The target is a (S)-ureidoglycine aminohydrolase cupin domain-containing protein from Actinomycetes.

Target sequence: MTAVHPIPTDARNIAAMTPSAYVTADTLRAGDPKEHEMIHLSSGDEKFTVGSWRAEPYREYIESYPGDEYTRVLEGSVTLTADDGVSHTFGPGDAFTLTKGWRGEYRVDEPLLKQFAIYVP

Starting minibinder sequence: NNMTLYEANQYYQRTAKDALRKLAENGSLSEEDEEMFKEALKFLRGRAPIKATYYKSIYKEMQ

Co-folded model of the target and the binder:
Amino acid sequence: MTAVHPIPTDARNIAAMTPSAYVTADTLRAGDPKEHEMIHLSSGDEKFTVGSWRAEPYREYIESYPGDEYTRVLEGSVTLTADDGVSHTFGPGDAFTLTKGWRGEYRVDEPLLKQFAIYVP
Amino acid sequence: NNMTLYEANQYYQRTAKDALRKLAENGSLSEEDEEMFKEALKFLRGRAPIKATYYKSIYKEMQ
């Protein structure tokens, strides 16, 4: 299917999102993410995904990020702390990337809404 | 049933990881373990599709 698909950023789209479960008991360190997602695009081979993701405050240790990801933060915050202790905090309007294999703490202090594109080779 | 959808998703993520660990350790999976891995990926496609793709990619790398 070929098309142009607008990606909305307002509260109506948050309400349309469905629960997701990427964070597990094995990785969770604090809080309860109550995560939700909306997938806007999934390539035919499922390797490229564009979506929106929402979480309540929580903290997780990620052993290996699954792919190369671009993220735009729309609401709230996310703080990424690598194993060497270096932290980066991103808020509304900020963007960042993570590479496949990244390891460290993923922390949400204020309810997060992000949009992302990820390639899982 | 005894599991919420969240609990079932956690079960299947662990199932997928355990199968991949066995594959890495032993070089192959039994028919039963391979079926459990496939069932886990099918379930994860609903709630954690990016993870399903990730585990599938690791499996393929070891083939």

All structures and binding changes here are computed predictions, not measurements.

## Mutant 1: R47->A

Binder R47 forms a backbone-to-backbone hydrogen bond with target A21. Would swapping in alanine be an upgrade for binding?

Result: Yes, a predicted upgrade, and the substitution is carried forward. The backbone bond remains, while binder Q10 gains a hydrogen bond to target V23 and stops resting against A25. The long, charged side chain appears unnecessary for a contact made by the backbone.

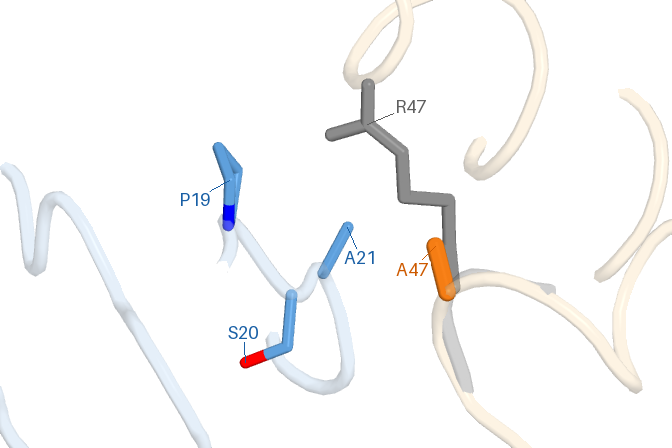
R47->A, with the old side chain in gray, the new one in orange, and target P19, S20 and A21 in blue. Each close-up shows one of several predicted models, with close polar atoms joined by dashes; the description keeps to bonds found in a majority of the models.

## Mutant 2: R45->T

Binder R45 lies against target E46 and forms a salt bridge with it. If R45->T were introduced, what would happen to binding?

Result: It is predicted to weaken, so R45 stays. Threonine makes no lasting target contact, though binder K56 now pairs with E46. The branched threonine may sit poorly in the second helix.

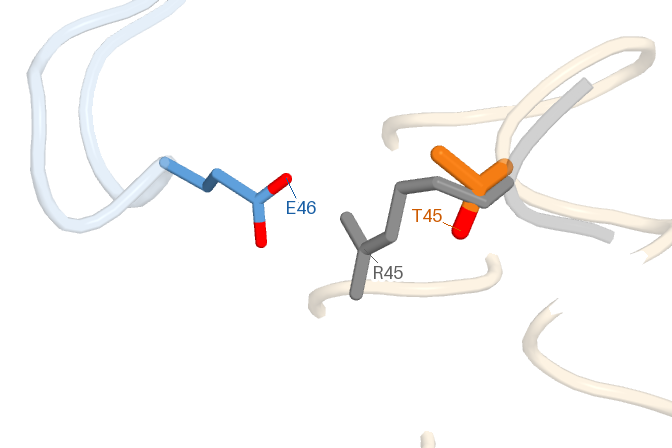
R45->T beside target E46.

## Mutant 3: Q10->S

Binder Q10 touches target T24 and hydrogen-bonds to the backbone of V23 and A25. Does Q10->S render the binder less effective?

Result: No, it is modelled as more effective and becomes the best design so far. Serine keeps the T24 contact and A25 bond. Binder L5 gains contact with target S20 and A21, and binder Y6 with T24, although binder Q13 loses its bond to A21 and K17 its salt bridge to target D26. A shorter side chain probably lets the first helix settle against this target loop.

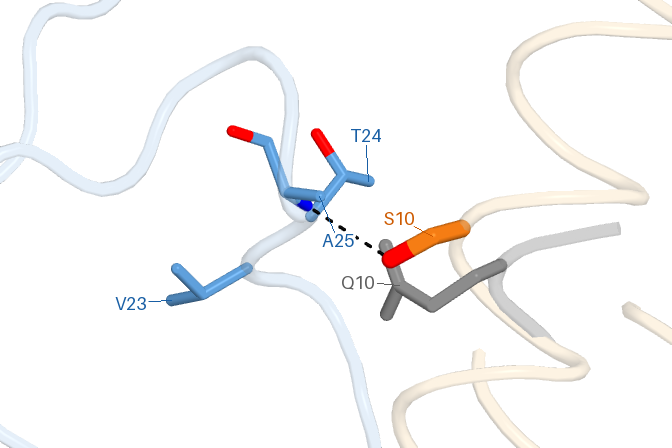
Q10->S beside target V23, T24 and A25.

## Mutant 4: N9->W

Binder N9 rests on target A21 and hydrogen-bonds to the backbone of A21 and V23. Which word fits binding after N9->W: stronger or weaker?

Result: Far weaker in the prediction, so N9 stays. Tryptophan reaches target Y22 and T24 but drops the V23 bond. Binder L5 loses target P19, S20 and A21, while binder K17 regains D26. The bulky ring likely props the start of the helix away from the loop.

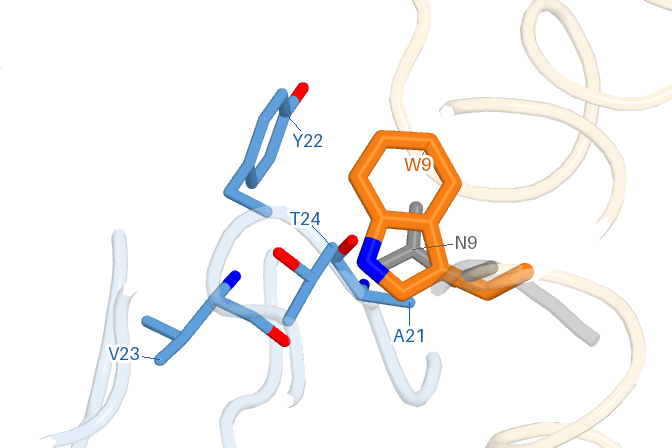
N9->W beside target A21, Y22, V23 and T24.

## Mutant 5: S10->I

Binder S10 touches target T24 and hydrogen-bonds to the backbone of A25. Does binding survive S10->I intact?

Result: No, predicted binding weakens sharply, and S10 is kept. Isoleucine touches both residues without the hydrogen bond. Binder L5 loses target S20 and A21, and binder Y6 loses L28. A branched, nonpolar side chain seems a poor match for a close approach to polar backbone.

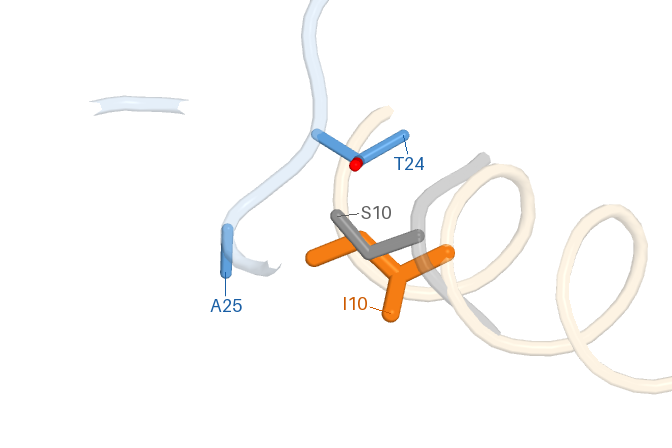
S10->I beside target T24 and A25.

## Mutant 6: I50->H

Binder I50, in the third helix, nestles among target Y22, T49, F116 and I118. Does I50->H do anything to binding at all?

Result: Yes, it greatly weakens computed binding, so I50 stays. Histidine retains Y22 and I118 but loses T49 and F116, and new contacts elsewhere on the helix do not compensate. This largely hydrophobic patch probably suits an aliphatic side chain better than a flat, polar ring.

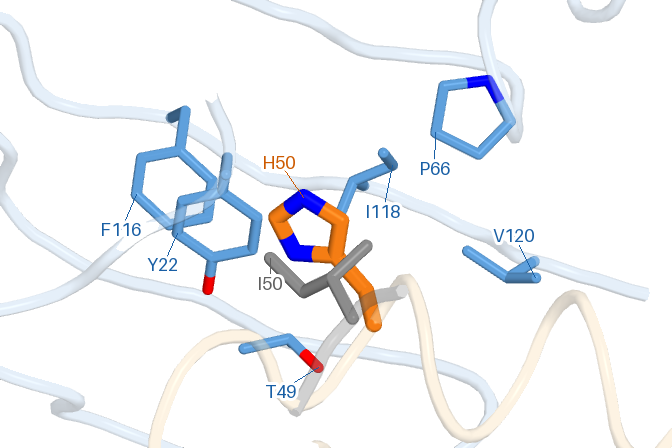
I50->H among target Y22, T49, P66, F116, I118 and V120.

## Mutant 7: R14->K

Binder R14 forms a salt bridge with target D26. Suppose someone swapped in lysine: would that be an upgrade?

Result: No, the prediction is more of a wash, and R14 stays. Lysine has no stable target contact, but binder K17 takes up the bridge to D26, which may offset the loss.

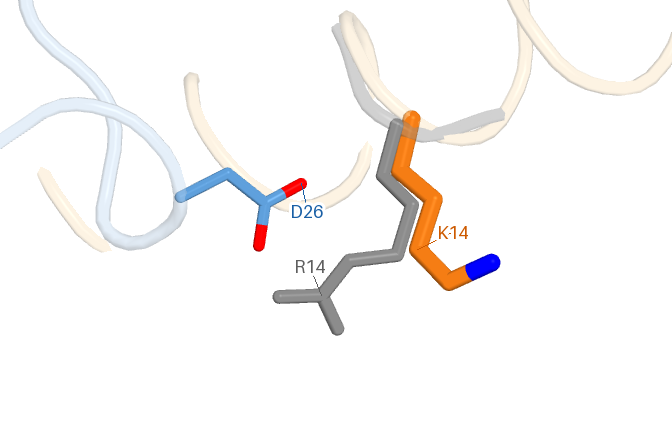
R14->K beside target D26.

## Mutant 8: N9->S

Binder N9 still touches target A21 and bonds to the backbone of A21 and V23. If N9->S were introduced, what would happen to binding?

Result: It is expected to improve, making this the best design so far. Serine keeps both A21 interactions and gives up the V23 bond. Binder Y6 now touches V23, and binder Q13 recovers its bond to A21. Unlike tryptophan, serine plausibly leaves room for its neighbours to fit against the loop.

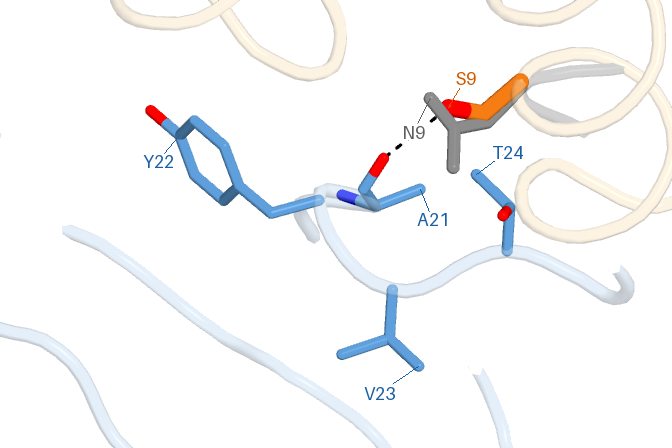
N9->S beside target A21, Y22, V23 and T24.

## Mutant 9: T53->F

Binder T53 hydrogen-bonds to the backbone of target E46 and touches V120. Does T53->F make the binder less effective?

Result: No, it is modelled as about equally effective, and T53 stays. Phenylalanine loses the hydrogen bond but lies against target E46, K47 and V120, while binder K56 gains a salt bridge to E46. The gains and losses may cancel.

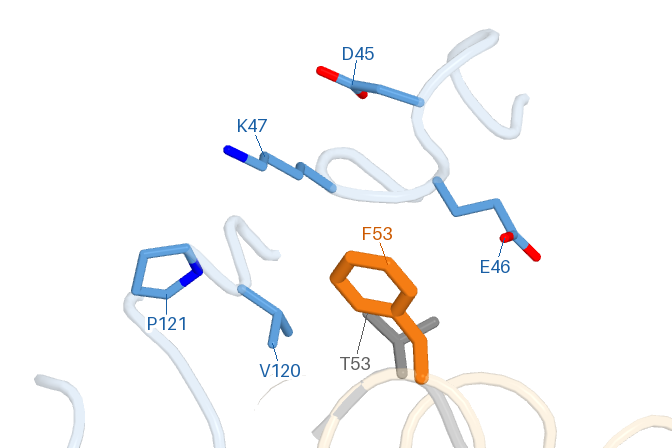
T53->F beside target D45, E46, K47, V120 and P121.

## Mutant 10: K17->N

Binder K17 only grazes target D26. Is binding stronger or weaker after K17->N?

Result: Neither; it is predicted to be about equal, so K17 stays. Asparagine makes no persistent contact, and there was probably little to lose.

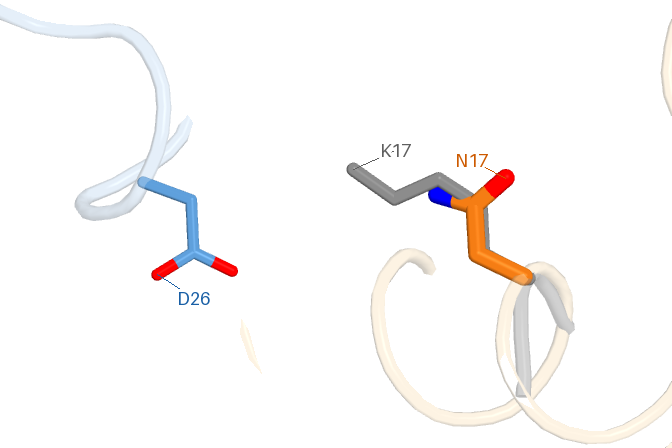
K17->N beside target D26.

## Mutant 11: Y54->I

Binder Y54 leans on target P66. Does binding survive Y54->I intact?

Result: No, modelled binding weakens, and Y54 is kept. Isoleucine touches P66 and also target V120, but binder I50 loses target I118 and binder T53 loses its bond to E46. Aromatic rings often stack well on proline, and this one may help position the third helix.

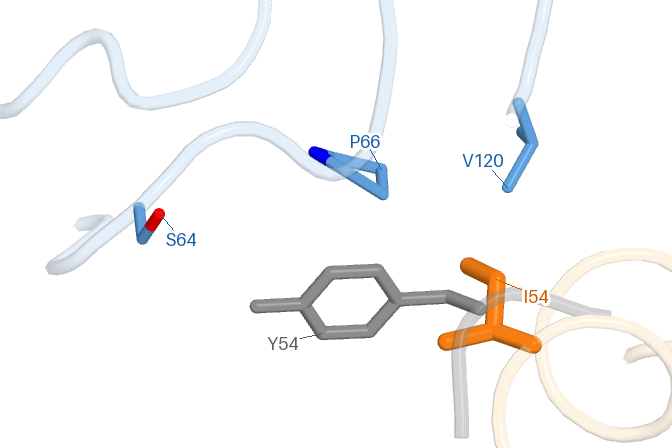
Y54->I beside target S64, P66 and V120.

## Mutant 12: R45->N

Binder R45 touches target E46 and pairs with its charge. Does R45->N do anything to binding at all?

Result: Not really; it is neutral in the prediction and is not kept. As with threonine, position 45 loses contact and binder K56 bridges to E46. Losing the arginine's salt bridge therefore cannot alone explain why threonine fares worse, and the contacts leave the difference unresolved.

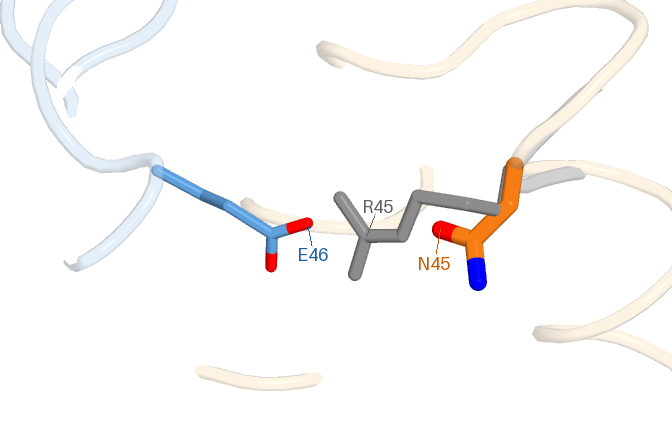
R45->N beside target E46.

## Mutant 13: Y6->F

Binder Y6 lies across target V23, T24, A25 and L28 and hydrogen-bonds to the A25 backbone. Would swapping in phenylalanine be an upgrade?

Result: No, computed binding is much the same, so Y6 stays. Phenylalanine touches the same residues without the hydrogen bond, suggesting that the ring matters more than its hydroxyl.

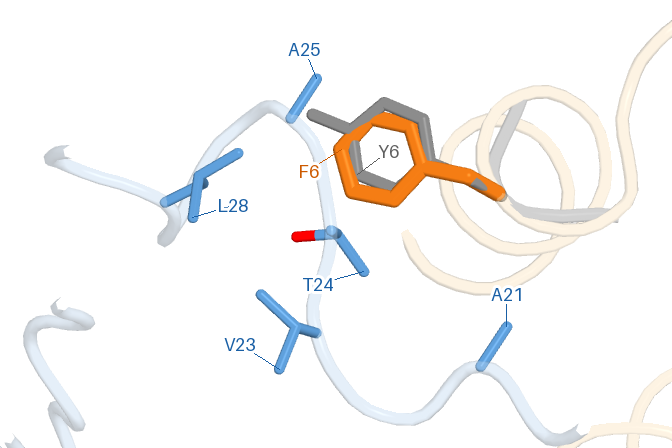
Y6->F beside target A21, V23, T24, A25 and L28.

## Mutant 14: A48->D

Binder A48, in the loop before the third helix, sits against target Y22. If A48->D were introduced, what would happen to binding?

Result: It is predicted to weaken greatly, so A48 stays. Aspartate still touches Y22, but despite some gains elsewhere, binder Q13 loses its bonds to the backbone of target A21 and Y22, and binder P49 loses target E37. Confining a negative charge beside the aromatic ring is probably costly.

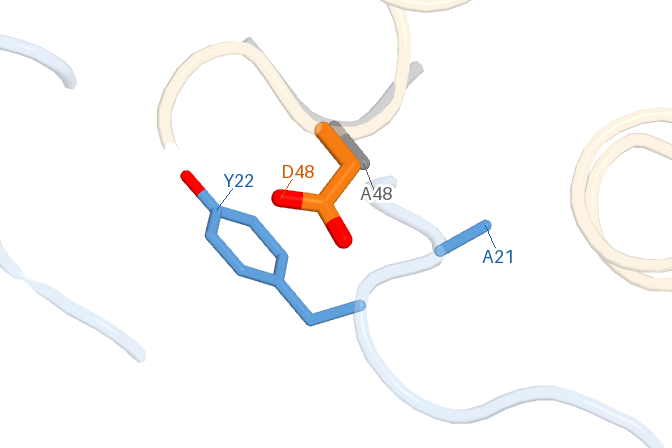
A48->D beside target A21 and Y22.

## Mutant 15: K17->H

Binder K17 has only marginal contact with target D26. Does K17->H render the binder less effective?

Result: No, it is expected to be about as effective, and K17 stays. Histidine, like asparagine, finds no lasting partner, so this position seems peripheral.

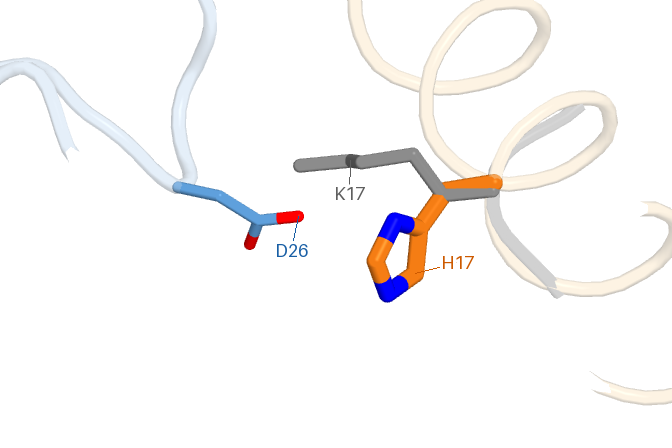
K17->H beside target D26.

## Mutant 16: R45->K

Binder R45 meets target E46 through close contact and a salt bridge. Which describes binding after R45->K: stronger or weaker?

Result: Neither; predicted binding is about equal, and R45 stays. Lysine preserves the salt bridge without the snug contact, which appears dispensable.

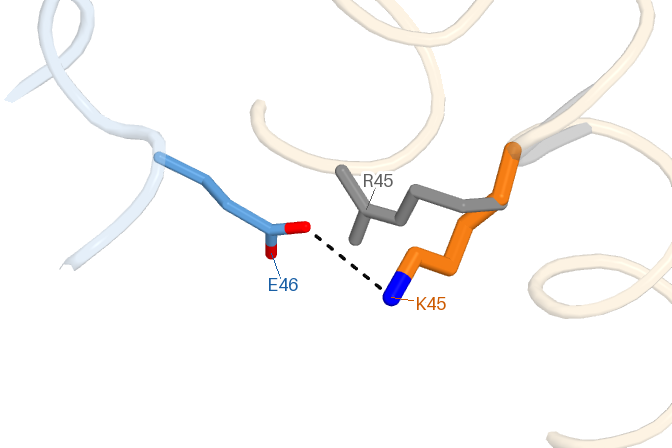
R45->K beside target E46.

## Mutant 17: K51->I

Binder K51 rests against target Y22. Does binding survive K51->I intact?

Result: Yes, it is modelled as intact, but with no gain K51 stays. Isoleucine keeps Y22 and adds target P66, while binder R45 and T53 each lose an interaction with E46. Lysine likely contributes through its hydrocarbon stem, a role isoleucine can fill.

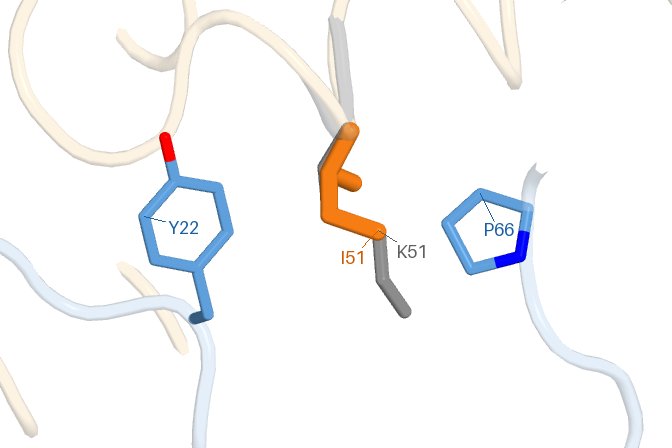
K51->I beside target Y22 and P66.

## Mutant 18: E32->F

Binder E32, in the second helix, has no regular contact with the target. Does E32->F do anything to binding at all?

Result: Not really; it is predicted to be neutral and is not kept. Phenylalanine also finds no partner, presumably because the position lies away from the interface.

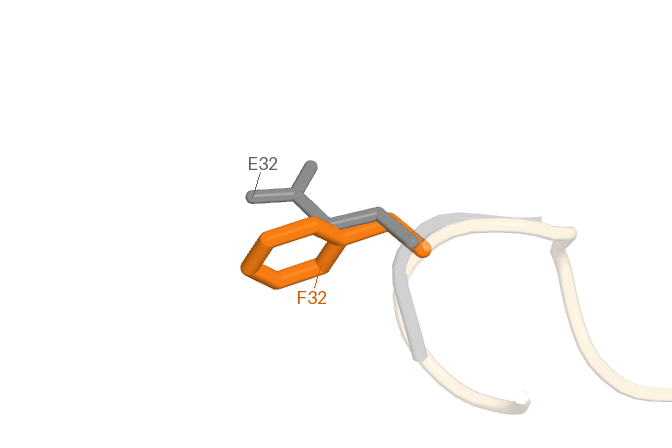
E32->F, with no target residue near enough to be drawn.

## The best design

The best design overall combines R47->A, Q10->S and N9->S. It is predicted to bind far better than the starting design, with a confidently modelled interface.

Final sequence: NNMTLYEASSYYQRTAKDALRKLAENGSLSEEDEEMFKEALKFLRGAAPIKATYYKSIYKEMQ

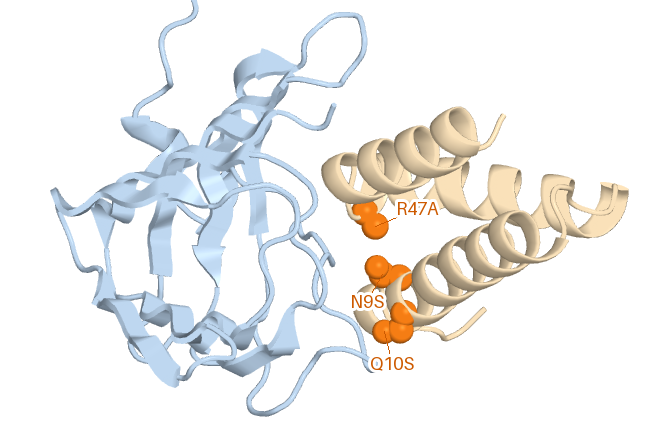
The final complex, with the target in pale blue, the binder in pale orange, and the side chains changed by N9->S, Q10->S and R47->A as orange spheres.

## What this target wants

Along the target loop from P19 to L28, the predictions favor a closely fitting first helix. Small, hydrogen-bonding serines suit binder positions 9 and 10, apparently letting L5, Q13 and an aromatic ring at position 6 reach the loop. Binder position 47 bonds through its backbone, and alanine fares better there than arginine.

Around target Y22, T49, F116 and I118, the predictions favor hydrophobic isoleucine at binder position 50, with small, uncharged alanine at 48 against Y22 and tyrosine at 54 against target P66. Individual salt bridges to target D26 and E46 appear replaceable, and binder positions 14, 17, 32, 51 and 53 tolerate the substitutions tried.

Above all, the predictions argue against bulky nonpolar side chains at binder positions 9 and 10, a negative charge at 48 and a polar ring at 50. Threonine at 45 and isoleucine at 54 carry smaller but clear predicted costs.